# Editing a nanobody against a DUF4176 protein

The binding site on this DUF4176 domain-containing protein from Pasteurellaceae mixes aromatic and aliphatic side chains with lysines and polar loop backbone. A nanobody has to cover the oily surface while leaving the polar groups with partners, either water or its own atoms.

Target sequence: MNNQLSFANRLLPIGSVIRLTGSLPEQKVLIINRVVAGKWKGENGYFEYAGCKHVVGAIENDYFYFNSENIEEVLFAGYVDDSEIELQKDYKNFLEETKLKKLNIV

Starting nanobody: QVQLQESGGGLVQSGGSLRLSCAASRNSFLPLAMGWYRQAPGNQRELVASITNGGSTNYVDSVKGRFTISRDIAENTVYLQMNSLNPEDTAVYYCKGEYQRGMEAVPYWGKGTQVTVSS

The two are predicted to dock like this:
């Protein structure tokens, strides 16, 4: 396995297309944002991902926040270049330094 | 908007069984959780059973071992199998769907279906 893509503390690239657990086959989500801070059910924290409906894209408040454990299937992995690799390093630093809790959608 | 339609209620004798169905409209997208609540006359609406997108279930103690919640993803439908019914289970049963709208969980409710258990 590539050491740059360790299983721990990795993010899918923006532009990845996934299915969430419990979704219909046609309900695909496009990942458009990562490490999103917010308040969920009264708790401050972060989600690993935000996505939108794959076919129509991001419109108004039609976003879905979730984490890797909520992903049933990865249909397409987004574009990876040197800037994405650098972001993965930044994410590892964020995880070590953050005071924010990882939120759980359920 | 999300529309939830319950069916399968009715009159049944004590010890009998019923299966409730809750069909969600096809335009409903990615519920966080689905569940069943019930309300008897003079009582508050109470949780009966819930199921998350991941399949985790939760039941109120009084129905454990007798009721089973399940999902048919392809039919966009949630079921409540109710066995060993007794008169205390008599109530209007409501389907609830919890949906994500931005950073908020928004509940939607069905109109309810009557279950009556005679002694």
């Amino acid at each position: 396995m590539n050491n740059q893509l360790s299983f721990a503390n990795r993010l899918l690239p923006i532009g990845s297309v996934i299915r969430l657990t419990g979704s219909l086959p046609e309900q695909k989500v496009l990942i458009i944002n990562r490490v999103v801070a917010g308040k969920w059910k009264g708790e401050n924290g972060y989600f690993e991902y935000a996505g939108c409906k794959h076919v129509v894209g991001a419109i108004e408040n039609d976003y879905f926040y979730f984490n890797s454990e909520n992903i049933e299937e990865v249909l397409f992995a987004g574009y990876v270049d040197d800037s994405e690799i650098e972001l993965q390093k930044d994410y590892k630093n964020f995880l070590e330094e953050t005071k924010l809790k990882k939120l759980n959608i359920v | 908007q999300v529309q939830l339609q319950e069916s399968g209620g009715g009159l049944v004798q004590s010890g009998g069984s019923l299966r409730l169905s809750c069909a969600a409209s096809r335009n409903s997208f990615l519920p966080l959780a689905m569940g069943w609540y019930r309300q008897a006359p003079g009582n508050q609406r109470e949780l009966v059973a819930s199921i998350t997108n991941g399949g985790s279930t939760n039941y109120v103690d009084s129905v454990k071992g007798r009721f089973t919640i399940s999902r048919d993803i392809a039919e966009n439908t949630v079921y409540l199998q109710m066995n060993s019914l007794n008169p205390e289970d008599t109530a209007v049963y409501y389907c609830k769907g919890e949906y994500q709208r931005g950073m908020e969980a928004v509940p939607y409710w069905g109109k309810g279906t009557q279950v009556t258990v005679s002694s």

All structures and effects on binding here are computed estimates, not measurements. Residues are numbered sequentially along each chain, without an antibody numbering scheme. Every edit is in the nanobody, and each design is compared with its parent sequence, the best found up to that point.

## R26Y+N53Y+Q100V

The predicted affinity of R26Y+N53Y+Q100V, set against the parent sequence, comes out far behind. Before editing, R26 in CDR1 forms a salt bridge with target E26, and N53 in CDR2 grazes the surface. Q100 in CDR3 lies against target W40, F64 and I105 and hydrogen-bonds to the backbone of target Y65. Tyrosine cannot keep the salt bridge, nor valine a side-chain hydrogen bond, but the variant has no reliable placement to show which edit matters.

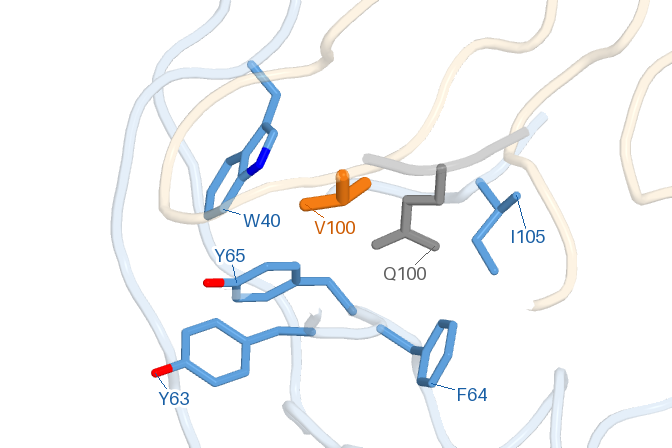
Q100V, with the old side chain gray, the new one orange, and target W40, Y63, F64, Y65 and I105 blue. Each close-up shows one of several predicted models, with close polar atoms joined by dashes; the discussion ignores those that don't recur across predictions.

## A105V

The A105V variant is expected to lose affinity. A105 in CDR3 rests its methyl group on target W40. With valine the binding mode becomes uncertain, which suggests little room for branching beside the indole ring.

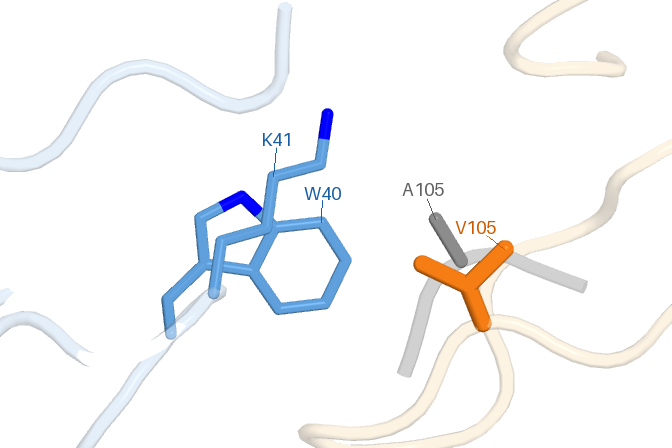
A105V beside target W40 and K41.

## N53T+A105F

Modelled on the target, N53T+A105F is a probable large impairment. No dependable complex emerges. A phenyl ring at position 105 may crowd target W40, consistent with the valine result, although the CDR2 edit could contribute.

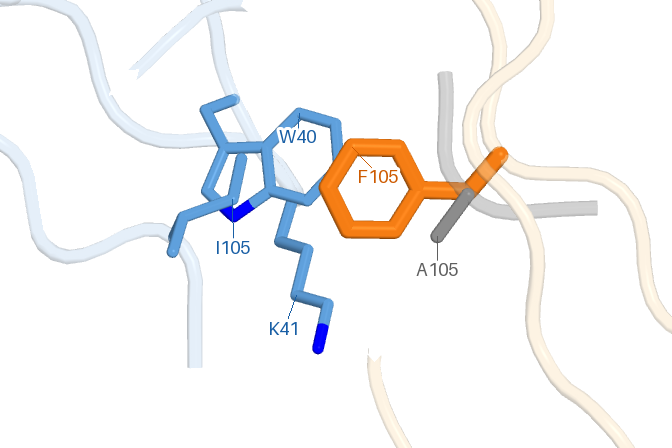
A105F overlaid on the earlier design's pose, near target W40, K41 and I105.

## G54T+Q100Y+M103I

In computed affinity, G54T+Q100Y+M103I falls far behind the parent sequence. G54 in CDR2 only brushes target T21, whereas M103 in CDR3 lies among target W40, F47 and Y65. Replacing the flexible Q100 and M103 with a ring and a branched chain may spoil the fit to these aromatics, but the new contacts are unresolved.

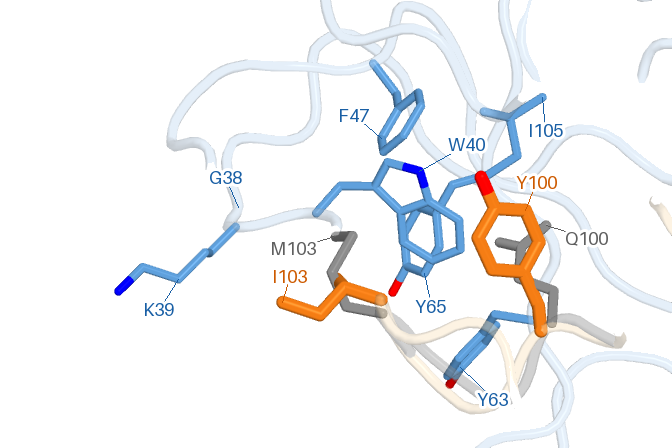
Q100Y+M103I overlaid on the earlier design's pose, near target W40, F47 and Y65.

## L30I+N53L+M103I

The L30I+N53L+M103I variant is predicted to lose much of its affinity. L30 in CDR1 originally contacts target L20 and S23. All three replacements are hydrophobic, yet the nanobody finds no convincing position, so oiliness alone seems insufficient. The starting nanobody remains the parent sequence.

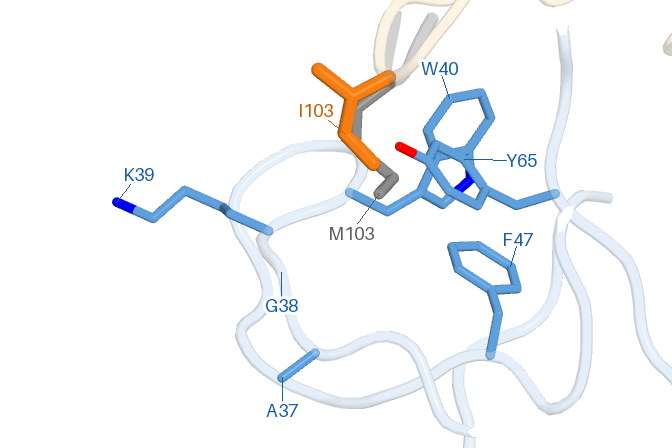
M103I among target K39, W40, F47 and Y65.

## L30F

L30F is a probable improvement in modelled binding. Leucine touches target L20 and S23, while phenylalanine keeps L20 and trades S23 for target F64. The larger ring plausibly bridges two hydrophobic side chains, outweighing a lost contact between nanobody Q100 and target I105. This design becomes the parent sequence.

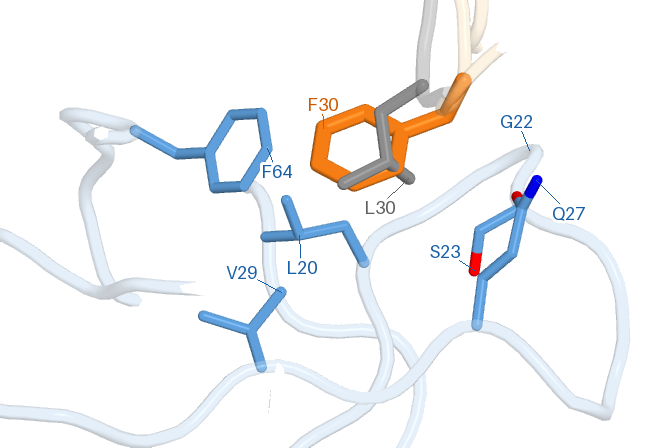
L30F near target L20, S23 and F64.

## N53D+E104R

The predicted affinity of N53D+E104R comes out far behind that of the new parent sequence. Nanobody N53 skims target T21, G22, I105 and V106, and E104 in CDR3 skims target W40. Both edits alter charge, but these light contacts do not explain the loss, and the variant cannot be placed reliably.

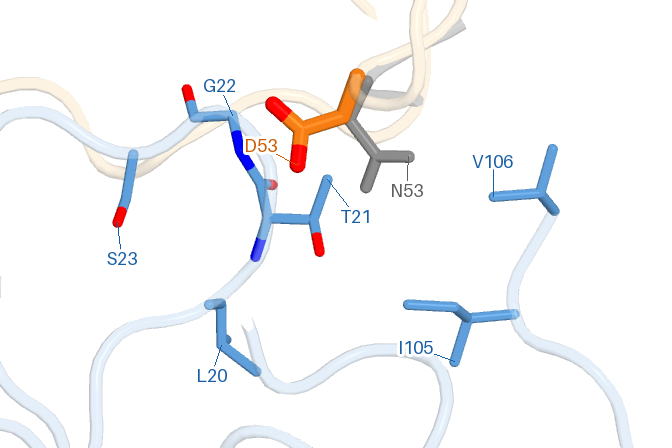
N53D overlaid on the earlier design's pose, near target T21, G22, I105 and V106.

## A33R

The A33R variant is expected to keep roughly the affinity of the parent sequence. A33 in CDR1 has no consistent partner, and arginine only just reaches target V106, apparently adding little. The edit is not retained here.

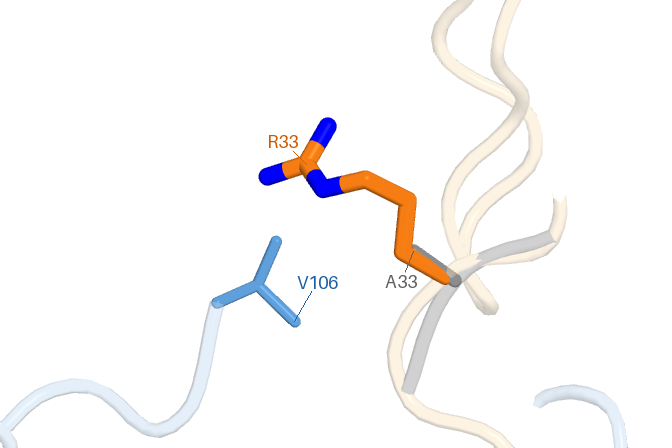
A33R beside target V106.

## F29Y

Modelled on the target, F29Y is a probable impairment. F29 in CDR1 lies against target Q27, V29, K53 and F64. Tyrosine keeps all but V29, and nanobody T52 also loses its contact with target V106. Accommodating the hydroxyl may shift the packing unfavorably in this sequence background.

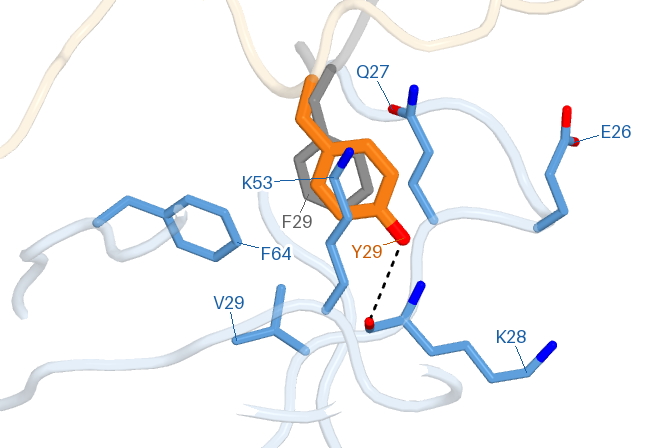
F29Y near target Q27, V29, K53 and F64.

## F30L+G102S+M103F

In computed affinity, F30L+G102S+M103F trails the parent sequence by a wide margin. It undoes the favorable phenylalanine edit, adds a side chain to a CDR3 glycine, and puts a rigid ring where nanobody M103 meets target F47 and Y65. Any of these could hurt, and no trustworthy pose separates them.

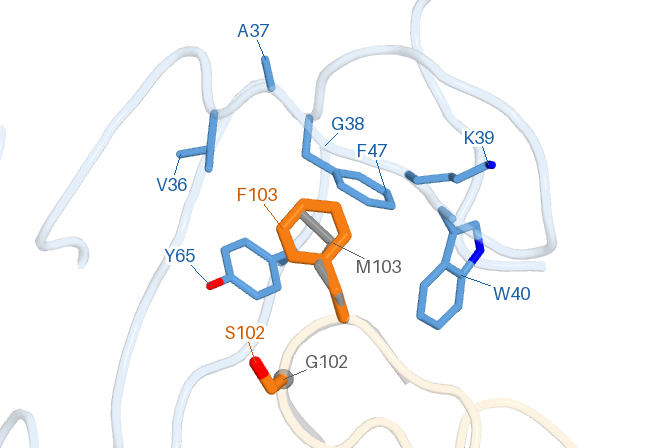
G102S+M103F near target W40, F47 and Y65.

## F30I+L32E+N53L

The F30I+L32E+N53L variant is predicted to lose affinity heavily. L32 in CDR1 normally sits against target W40 and I105, where a glutamate would have to shed water beside nonpolar groups. The ring at nanobody position 30 also disappears. With the new geometry uncertain, both remain only plausible causes.

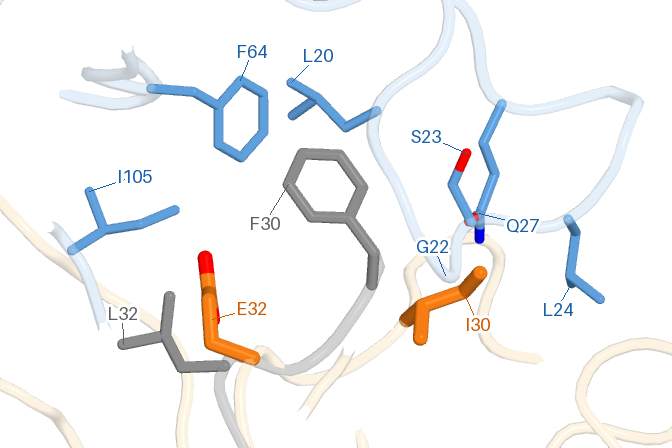
F30I+L32E overlaid on the earlier design's pose, near target L20, F64 and I105.

## R101K+E104D

For modelled binding, R101K+E104D is a probable wash. R101 in CDR3 forms a salt bridge with target D62 that lysine does not maintain, while D104 grazes target W40 as glutamate does. Framework R71 gains packing against target G22. The salt bridge seems dispensable or compensated, and the parent sequence stands.

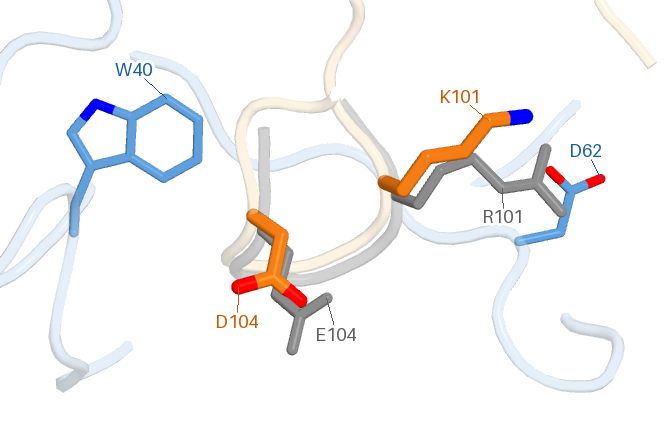
R101K+E104D with target W40 and D62.

## G54K+E104D

The predicted affinity of G54K+E104D comes out about even with the parent sequence. Lysine extends the light contact with target T21 to target E69 and N70, and aspartate again brushes target W40. Merely bringing a positive charge near an acid appears to earn little. Neither edit is kept.

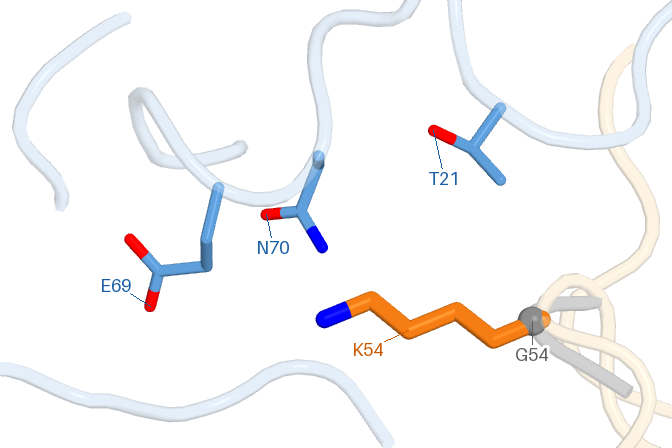
G54K near target T21, E69 and N70.

## F29P+F30H+G102V

The F29P+F30H+G102V variant is expected to lose a great deal of affinity. It removes both CDR1 phenylalanines that contact target F64, and it enlarges a glycine lying close to target Y63 and Y65. Proline and valine also restrict the backbone, so the loops may change shape, though no credible complex confirms this.

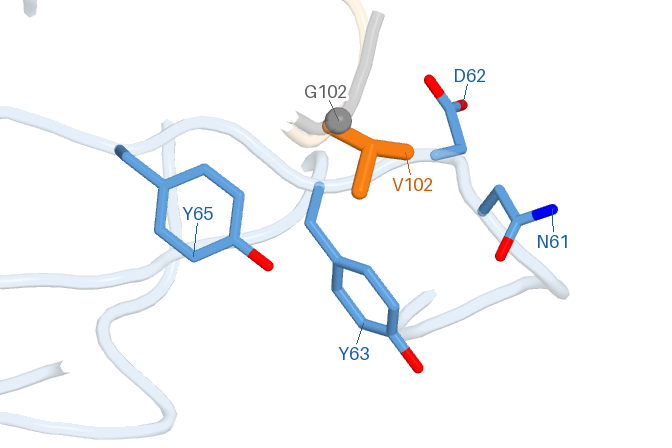
G102V overlaid on the earlier design's pose, near target N61, D62, Y63 and Y65.

## Q100I

Modelled on the target, Q100I is a probable severe impairment. Glutamine both rests against target W40 and F64 and hydrogen-bonds to the backbone of target Y65. The isoleucine variant has no settled binding mode. This single edit suggests a need for a slender chain with an amide tip, which also fits the losses in designs carrying valine or tyrosine here.

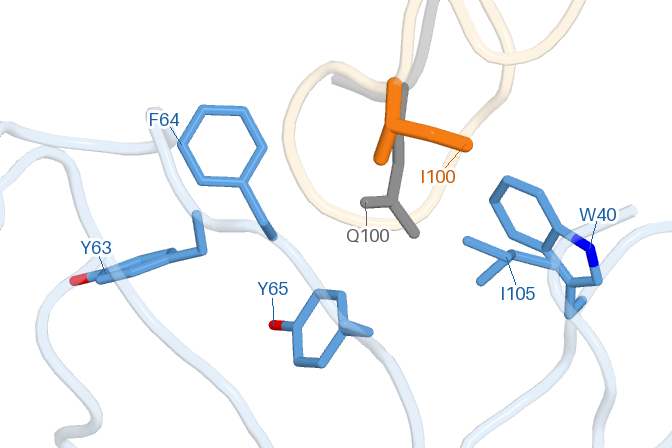
Q100I overlaid on the earlier design's pose, near target W40, F64 and Y65.

## N53D+E104Y

The computed affinity of N53D+E104Y comes out far behind. Both original residues touch the target only lightly, and the variant's position is unclear, so contacts offer no explanation. N53D recurs in a large loss, but again alongside a bulky replacement for nanobody E104.

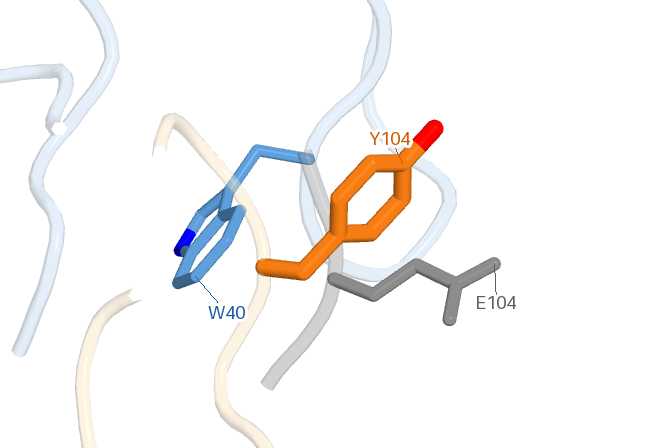
E104Y overlaid on the earlier design's pose, beside target W40.

## F30Y+A33R+P107D

The F30Y+A33R+P107D variant is predicted to gain affinity. Nanobody Y30 keeps target L20 but loses F64, R33 approaches the like charge of target K41, and position 107 in CDR3 has no steady partner before or after. The benefit may be indirect, since nanobody Q100 regains target I105 and nanobody M103 adds target K39. No single edit can be credited, and all three enter the parent sequence.

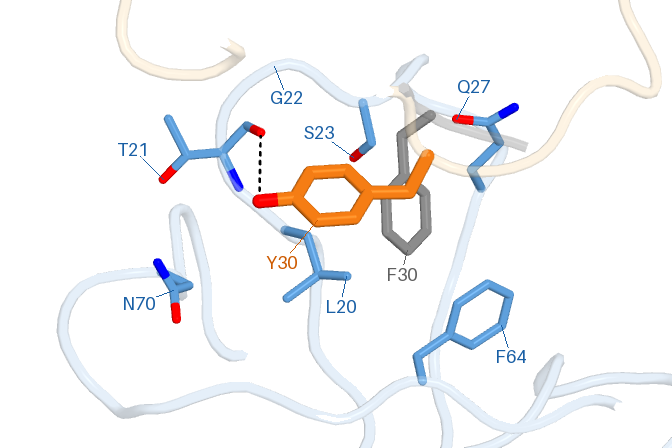
F30Y near target L20, T21, S23 and F64.

## R26N+F29Y

R26N+F29Y is a probable large improvement in modelled binding. Asparagine gives up arginine's salt bridge with target E26 and most of its contact with target L24. Position 29 goes from packing against target K53 and F64 to skimming target Q27 and F64. Meanwhile nanobody Y30 gains target S23, F64 and I105, so loosening two CDR1 contacts may let their neighbor settle more fully. F29Y alone is unfavorable in an earlier background, so either context matters or R26N outweighs it. Both edits are carried forward.

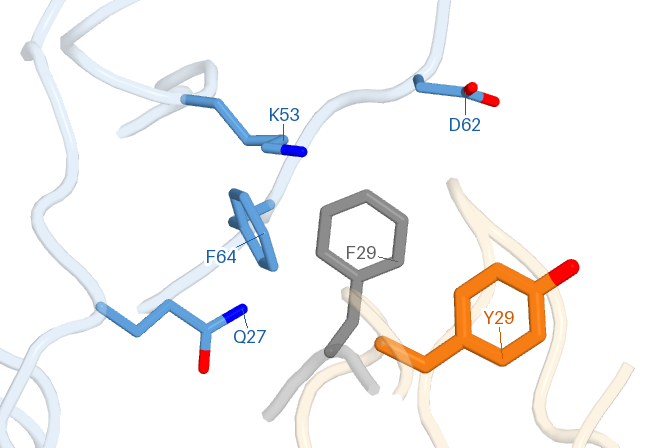
F29Y near target Q27, K53, D62 and F64.

## N26R+Y30L+G54K

The predicted affinity of N26R+Y30L+G54K comes out about even with the parent sequence. Leucine keeps target L20 and F64 but gives up tyrosine's contacts with target T21, S23 and I105, including a hydrogen bond to the T21 backbone. Nanobody Q100 also loses target I105. In exchange, R26 restores the salt bridge to target E26, K54 lies along target T21 and hydrogen-bonds to the backbone of target E69, and nanobody L32 reaches target V106. Gains and losses appear to cancel, and the parent sequence is retained.

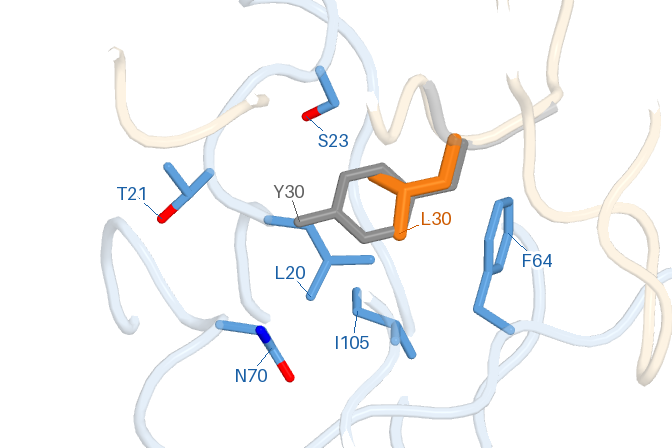
Y30L near target L20, T21, S23, F64 and I105.

## R26N+F29Y+L30Y+A33R+P107D

The best design overall carries these five edits. It is predicted to bind far better than the starting nanobody, with a confidently modelled interface.

Final sequence: QVQLQESGGGLVQSGGSLRLSCAASNNSYYPLRMGWYRQAPGNQRELVASITNGGSTNYVDSVKGRFTISRDIAENTVYLQMNSLNPEDTAVYYCKGEYQRGMEAVDYWGKGTQVTVSS

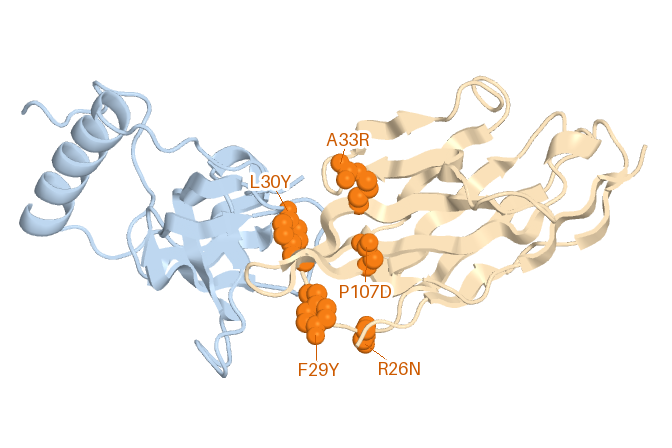
The final complex, with the target pale blue, the nanobody pale orange and side chains that differ from the start as orange spheres.

In CDR1, the predictions favor an aromatic residue at position 30 against target L20 and F64. In the best design this is a tyrosine that also bonds to the backbone of target T21, accompanied by lightly engaged N26 and Y29. Nonpolar L32 covers target W40 and I105. In CDR3, they favor glutamine at 100 for packing and a bond to the backbone of target Y65, and a small alanine at 105 against target W40. Flexible M103 appears suited to the target's aromatic cluster, although no single edit tests it. Nanobody E98 pairs with target K41, while nanobody S28 and R71 hydrogen-bond to target Q27 and G22.

The predictions disfavor branched or bulky replacements at nanobody positions 100 and 105. Charge at 32 and changes to N53, G102 or M103 also warrant caution, with evidence only from combined edits. Salt bridges from nanobody positions 26 and 101 appear expendable. Overall, the favored binder relies on closely fitted nonpolar packing, supported by hydrogen bonds to the target's backbone.